# Substitutions in a minibinder against a Rap1a immunity protein domain-containing protein

The target was a Rap1a immunity protein domain-containing protein from Betaproteobacteria.

Target sequence: MSKSSTGSRTSALVLVSALLVGQASAMSLRELQALEITEEQGENFASYYLVGVMEGALEAQLHAARNGAKAVICLKGRSLEPHMARHLFDAERQRNAGVYEADMPVSLVMTNALTQVYPC

Starting minibinder sequence: EPARMAGLTPEEARAVLDEFLRRIKEGGLTEADIQEFGQRKPDDPMLKEIYEATKDKELVLRLLDAMYQ

Predicted structure:
Amino acid sequence: MSKSSTGSRTSALVLVSALLVGQASAMSLRELQALEITEEQGENFASYYLVGVMEGALEAQLHAARNGAKAVICLKGRSLEPHMARHLFDAERQRNAGVYEADMPVSLVMTNALTQVYPC
Amino acid sequence: EPARMAGLTPEEARAVLDEFLRRIKEGGLTEADIQEFGQRKPDDPMLKEIYEATKDKELVLRLLDAMYQ
């Protein structure tokens, strides 16, 4: 088992790689909640983030379906308004309150919300 | 809008919050106290009151971390 005594320069490079992955990490439920609680514009930032997550999930679904994956989100010609992102997210968290842990990504919740509300 | 905590009435949650804030003001709040408070699942209004009373972002982050242990 590696210990803190491995403080060689190569160990620093491994830590940097881990930090780079962390920089690309999706925002967790805890982080979104902290943003809303502690930042003056936090609710606005969270709402914009949720819109991006909703639109990203829809694009990822379209991309996957074009490459042969079975679709699990079917809008059937509907367009989602940006404000619906907050509603979908909040409803899914309420519907499945016991399932979601604080370190789970916001995008997981949104994808599950879209799958539940707009099933195929 | 009222501060809530799991398993408590609004009145009980208010009393718990006021005592927590009193201890912060008087000094003597330990990390263990923060962990115990967070594990009792304060809701967002309660956390907002704590933040507004203290302006201590790190305290809120530690409370959130404690809520999911």
């Amino acid at each position: 088992m590696s210990k803190s005594s491995t403080g060689s320069r190569t160990s620093a490079l491994v830590l940097v790689s881990a930090l780079l992955v962390g920089q690309a990490s999706a925002m967790s439920l805890r982080e979104l909640q902290a943003l809303e609680i502690t930042e003056e514009q936090g609710e606005n930032f969270a709402s914009y983030y949720l819109v991006g997550v909703m639109e990203g999930a829809l694009e990822a679904q379209l991309h996957a379906a074009r490459n042969g994956a079975k679709a699990v989100i079917c809008l059937k010609g509907r367009s989602l308004e940006p404000h619906m992102a907050r509603h979908l997210f909040d409803a899914e968290r309420q519907r499945n309150a016991g399932v979601y842990e604080a370190d789970m990504p916001v995008s997981l919740v949104m994808t599950n919300a879209l799958t539940q509300v707009y099933p195929c | 809008e009222p501060a809530r905590m799991a398993g408590l009435t609004p009145e009980e949650a208010r009393a718990v919050l006021d005592e927590f804030l009193r201890r912060i003001k008087e000094g003597g709040l330990t990390e263990a106290d923060i962990q115990e408070f967070g594990q009792r699942k304060p809701d967002d209004p309660m956390l907002k009151e704590i933040y507004e009373a203290t302006k201590d972002k790190e305290l809120v982050l530690r409370l959130l971390d404690a809520m999911y242990q």

All structures were predicted, and every effect on binding was computed from those models rather than measured.

## Trial 1: P10E

After P10E, the binder was predicted to hold the target more loosely than the incumbent, the best design so far, which here was the starting sequence. P10 lay in binder helix 1 without any persistent target contact, and the variant could not be placed reliably on the target. The contacts did not explain this result.

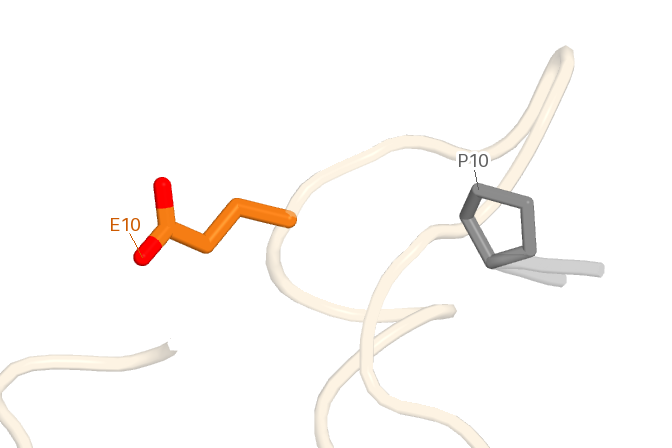
P10E overlaid on the earlier design's pose, with the old side chain gray, the new one orange and no target residue (otherwise blue) close enough to draw. Each close-up shows one of several predicted models, with close polar atoms joined by dashes; the description keeps to bonds found in a majority of the models.

## Trial 2: D44Y

With D44Y, computed binding came out weaker than for the incumbent. D44, in binder helix 3, had hydrogen-bonded to target Q33 while lying near the like charge of target E36. Tyrosine removed that charge, but the variant had no dependable binding mode. The bulky ring may have fitted this site poorly.

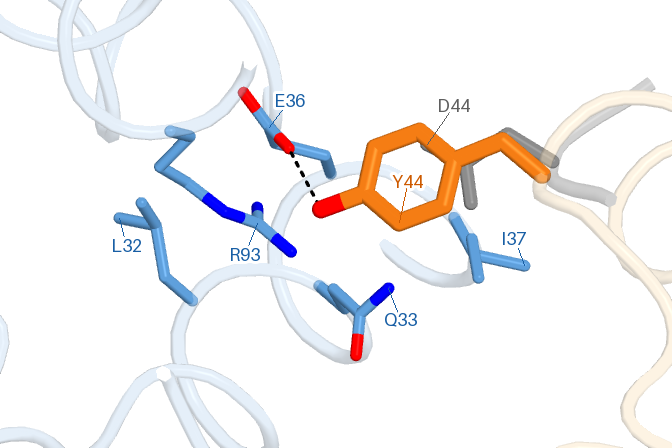
D44Y with target residues L32, Q33, E36, I37 and R93.

## Trial 3: L64R

As a result of L64R, predicted affinity decreased. L64, in binder helix 4, had rested against target R30, Q33 and A34, whereas the arginine's contacts could not be established. A long, positive side chain was plausibly a poor replacement for compact nonpolar packing, particularly beside the positive target R30.

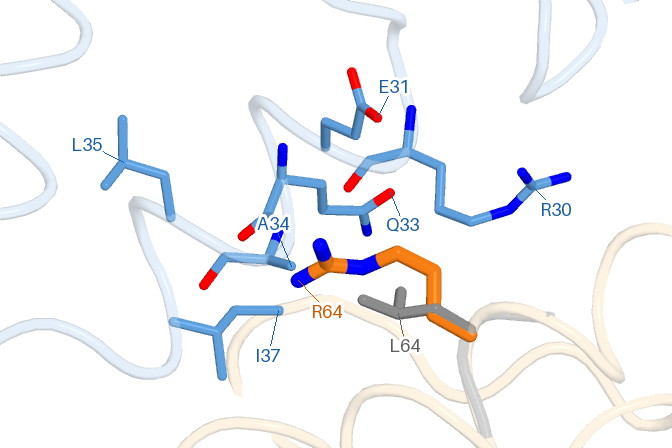
L64R overlaid on the earlier pose, with target residues including R30, Q33, A34 and I37.

## Trial 4: K48I

Carrying K48I, the design was probably a weaker binder than the incumbent, according to the prediction. K48, in binder helix 3, had formed a salt bridge with target E43. The variant's position was uncertain, but isoleucine cannot supply that charge pairing, which may account for the loss.

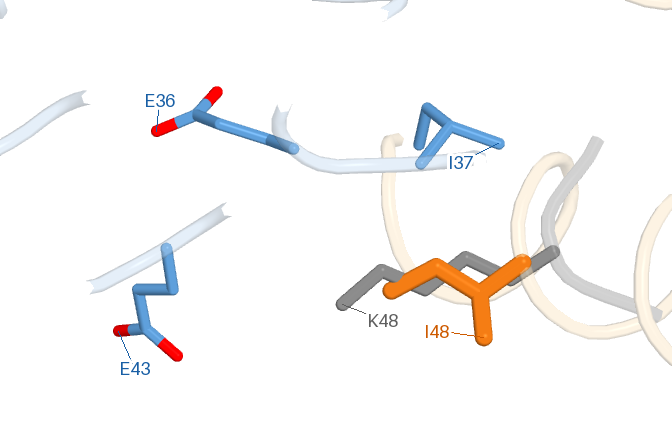
K48I with target residues E36, I37 and E43.

## Trial 5: K48R

K48R was predicted to be detrimental to binding relative to the incumbent. Arginine kept the positive charge with which binder K48 had engaged target E43, yet no well-defined complex emerged. Charge alone therefore seemed insufficient, and lysine's slimmer shape or particular reach may also have mattered.

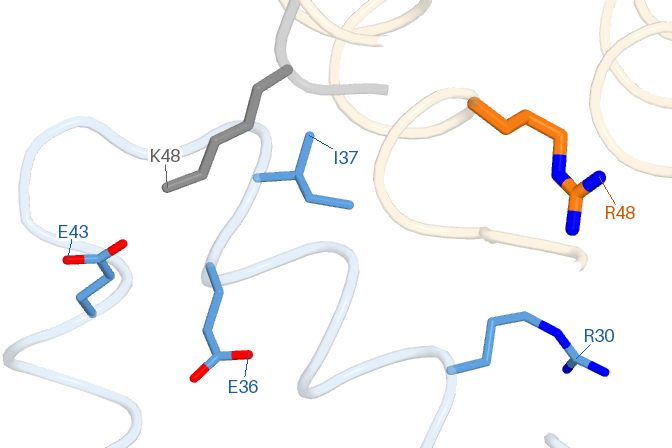
K48R overlaid on the earlier pose, with target residues R30, E36, I37 and E43.

## Trial 6: K25A, T30S and L64F

Introduced together, K25A, T30S and L64F compromised the predicted affinity. Binder K25, in helix 1, and T30, in a loop, had made no lasting target contact, while binder L64 had lain against target R30, Q33 and A34. The new contacts were unresolved. Phenylalanine may have crowded that helical surface, but its effect could not be separated from the other substitutions.

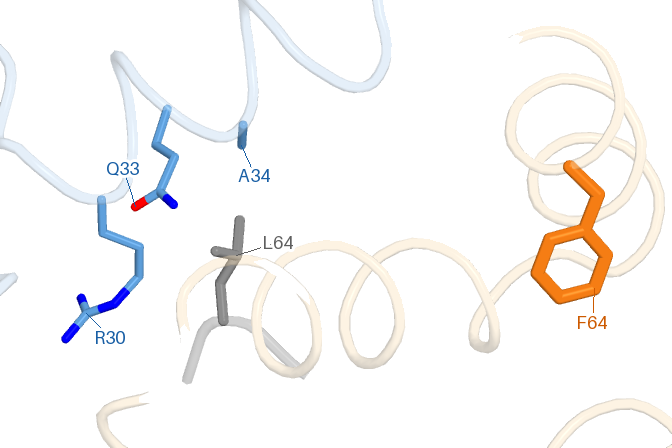
L64F overlaid on the earlier pose, with target residues R30, Q33 and A34.

## Trial 7: D44P, K48E and L64F

After D44P, K48E and L64F, the modelled binder gripped the target more loosely than the incumbent did. The original residues had supplied, respectively, a hydrogen bond to target Q33, a salt bridge to target E43 and packing around target A34. No trustworthy arrangement replaced them. Proline can distort a helix, glutamate reversed a charge and phenylalanine added bulk, so any of them could have contributed.

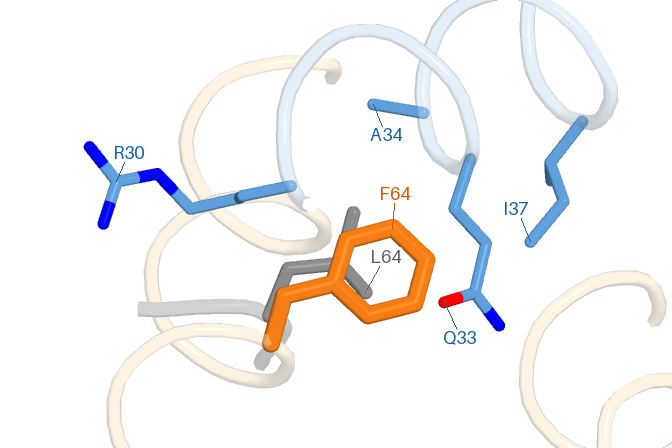
L64F with target residues R30, Q33, A34 and I37.

## Trial 8: K57R

With K57R, predicted binding was weaker than for the incumbent. K57, in binder helix 4, had leaned on target T38 and formed a salt bridge with target E39. Although the charge was preserved, the variant's placement was unreliable. Arginine's broader end group may have been awkward here, but the contacts offered no clear explanation.

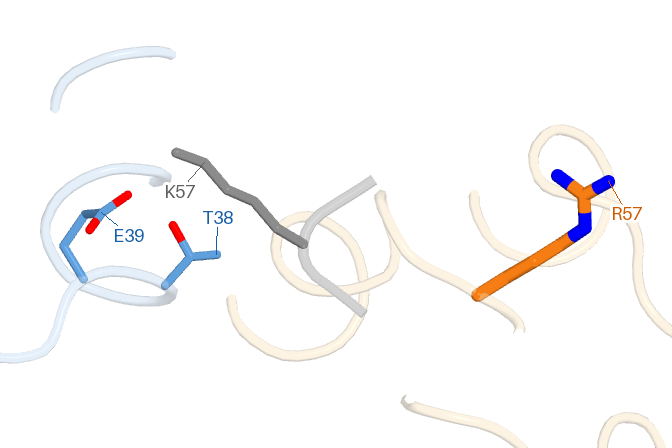
K57R overlaid on the earlier pose, with target residues T38 and E39.

## Trial 9: Y51Q, V60T and Y68H

As a result of Y51Q, V60T and Y68H, computed affinity fell. Y51, in binder helix 3, had covered target T38. In binder helix 4, V60 had met target I37 and T38, and Y68 had reached A102 in a target loop. The new contacts could not be assigned. Each replacement was more polar and may have weakened this packing, although none was tested alone.

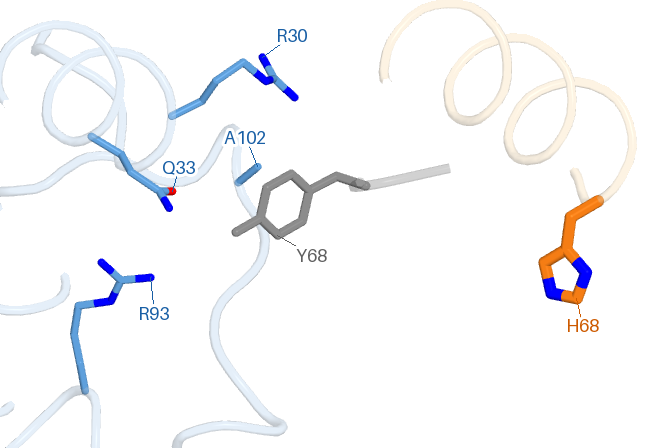
Y68H overlaid on the earlier pose, with target residues R30, Q33, R93 and A102.

## Trial 10: K48D

Carrying K48D, the design was expected to be a weaker binder than the incumbent. A short, negative side chain replaced the binder lysine that had paired with target E43, and the complex was left poorly defined. Loss of the salt bridge, perhaps compounded by repulsion, was a reasonable explanation.

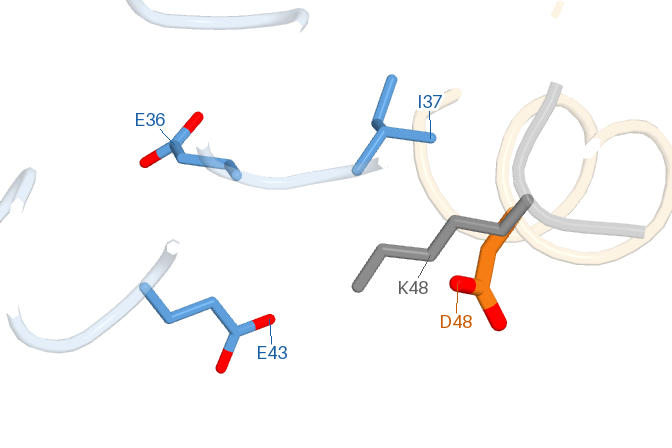
K48D with target residues E36, I37 and E43.

## Trial 11: L47E, L64F and Y68F

The combination of L47E, L64F and Y68F was modelled as likely to harm binding relative to the incumbent. L47, in binder helix 3, had made nonpolar contact with target I37, while binder L64 had sat against target R30, Q33 and A34, and binder Y68 against target A102. The variant found no convincing position. A charge beside target I37, extra bulk at binder position 64 and the missing tyrosine hydroxyl were all possible causes.

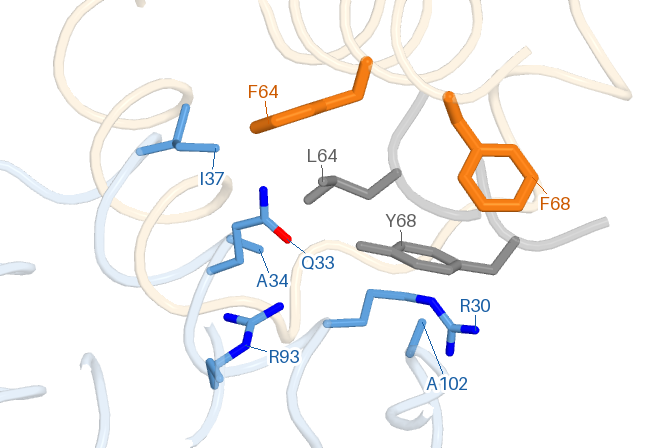
L64F and Y68F overlaid on the earlier pose, with target residues including R30, Q33, A34 and A102.

## Trial 12: D44E, K48E and K57T

Introduced into the binder, D44E, K48E and K57T gave a lower predicted affinity. They lengthened the acid that had hydrogen-bonded to target Q33 and removed the lysines paired with target E43 and E39. The resulting geometry was uncertain. A more negative binder face probably suited this acidic stretch poorly, though no single substitution could be blamed.

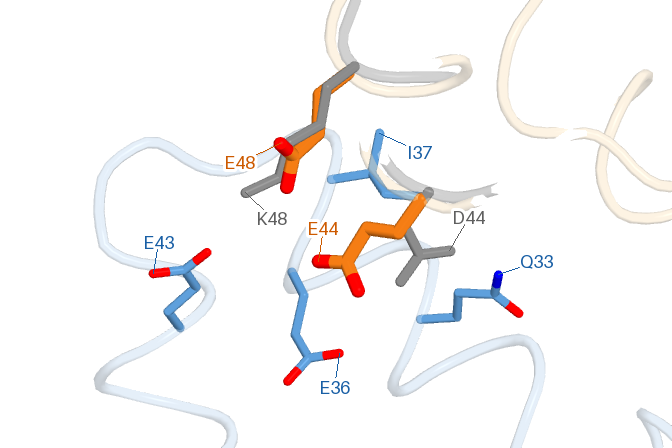
D44E and K48E overlaid on the earlier pose, with target residues Q33, E36, I37 and E43.

## Trial 13: K48E

After K48E alone, the binder was predicted to hold on less tightly than the incumbent. Glutamate could not reproduce the salt bridge to target E43, and no reliable binding mode was found. The charge reversal included in trials 7 and 12 was thus unfavorable by itself. Together with the isoleucine, arginine and aspartate results, this suggested a preference for both the charge and the shape of lysine.

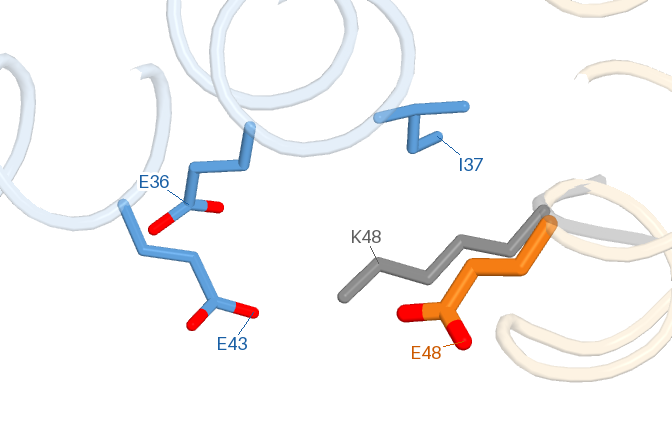
K48E overlaid on the earlier pose, with target residues E36, I37 and E43.

## Trial 14: L47R

With L47R, modelled binding came out weaker than for the incumbent. Binder L47 had nestled against target I37, while the arginine's partners remained undetermined. A charged group probably matched this nonpolar spot poorly, an interpretation also compatible with the combination containing L47E.

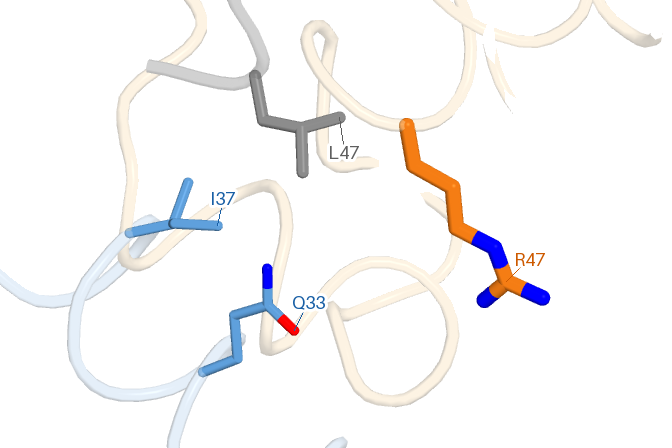
L47R overlaid on the earlier pose, with target residues Q33 and I37.

## Trial 15: A3P, D44A and L61D

As a result of A3P, D44A and L61D, predicted affinity increased, and this variant became the incumbent. Binder position 3, in a loop, had no consistent target contact before or after. A44 gave up the hydrogen bond to target Q33, but also removed the negative charge near target E36. In binder helix 4, L61 had only grazed target A34, whereas D61 settled against target R30. Binder Y68 also gained contact with target Q33.

Relief of repulsion without the bulk of tyrosine may have helped at position 44. An acid near the positive target R30 may have helped too, although no salt bridge was seen for D61. The individual contributions were not isolated.

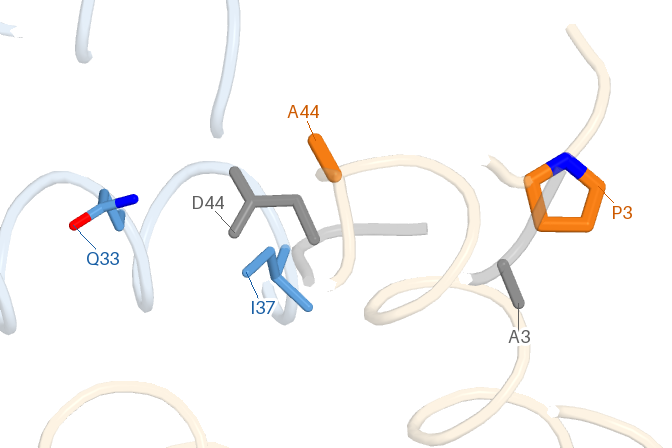
D44A and A3P with target residues Q33 and I37.

## Trial 16: M67Q

Carrying M67Q, the design was predicted to be a stronger binder than the incumbent and replaced it. M67, in binder helix 4, had made no sustained target contact. Q67 brushed target Q33, while binder Y68 lost its packing against that residue. A polar amide may have suited this edge better than methionine, but such light contact did not fully explain the gain.

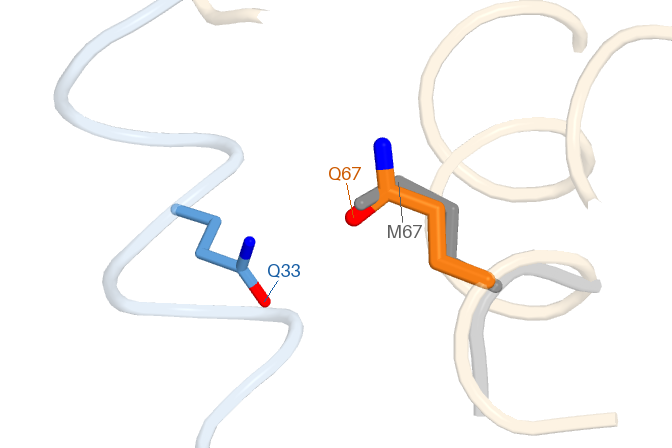
M67Q with target residue Q33.

## Trial 17: P10E

P10E, now made in the incumbent from trial 16, was predicted to be roughly neutral for binding and was not kept. Neither proline nor glutamate at this site in binder helix 1 engaged the target consistently. The contrast with trial 1 suggested that the effect depended on the rest of the sequence, for reasons the contacts did not reveal.

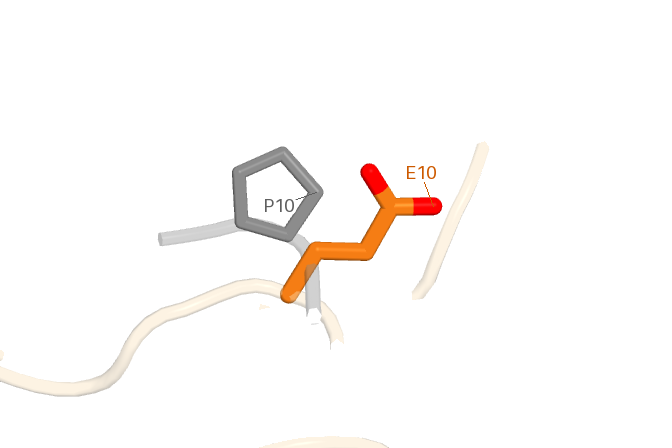
P10E, with no target residue close enough to draw.

## Trial 18: L64I

Introduced into the incumbent, L64I improved the computed affinity and was retained. Binder L64 had by then been touching target Q33 and A34, and I64 kept those contacts while regaining target R30. Nearby, binder Q67 gained a hydrogen bond to target Q33, and binder Y68 again lay against that residue. Unlike arginine or phenylalanine, isoleucine preserved both leucine's size and its aliphatic character. Its different branching may have let the end of helix 4 seat more closely.

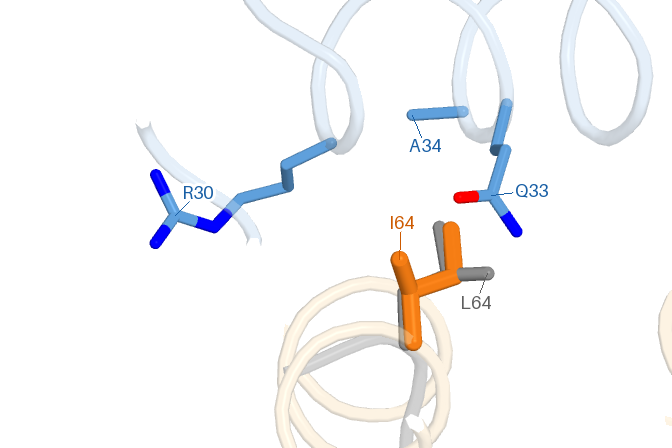
L64I with target residues R30, Q33 and A34.

## Final design: A3P, D44A, L61D, L64I and M67Q

The best design overall came from trial 18 and was predicted to bind far better than the starting minibinder.

Final sequence: EPPRMAGLTPEEARAVLDEFLRRIKEGGLTEADIQEFGQRKPDAPMLKEIYEATKDKELVDRLIDAQYQ

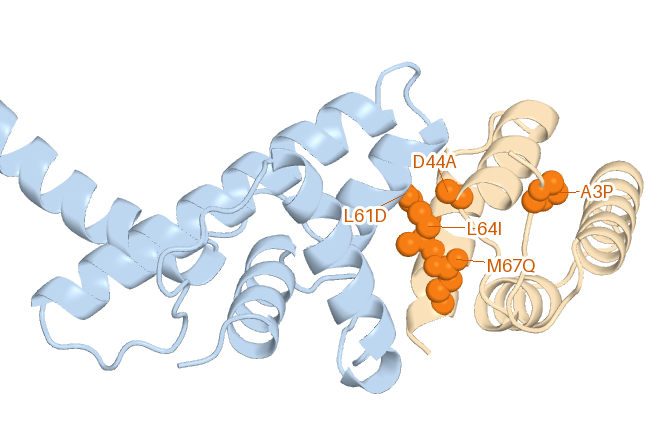
The whole final complex, with the target pale blue, the binder pale orange and the side chains that differ from the start as orange spheres.

## What the predictions favored

The predictions favored a binder that laid helices 3 and 4 against the target's helical surface around R30, Q33, A34, I37 and T38. Binder position 64 was best filled by a medium-sized aliphatic residue, with isoleucine preferred to leucine. Target R30 was met by acidic binder residues, D61 through packing and D65 through a salt bridge as well. Target Q33 formed hydrogen bonds with binder Q67 and Y68, and that tyrosine also lay against target L29 and the target loop residues Y100, E101 and A102.

Further along, nonpolar binder L47 and V60 covered target I37, and the aromatic binder Y51 covered target T38. Lysine was the preferred residue at binder position 48, where it both rested on target I37 and paired with target E43. Support for binder Y51, V60, D61, D65 and Y68 came from modelled contacts or combined substitutions only, as did support for a small, neutral residue at position 44 near target E36.

The predictions disfavored arginine at binder positions 47 and 64, tyrosine at 44 and every replacement tried at 48. Phenylalanine at 64 appeared only in unfavorable combinations. Even lysine-to-arginine exchanges lowered predicted binding at 48 and 57, although K57 was not among the final contacts. Overall, the models favored compact nonpolar packing, acids facing target R30, hydrogen-bonding partners for target Q33 and a lysine facing target E43.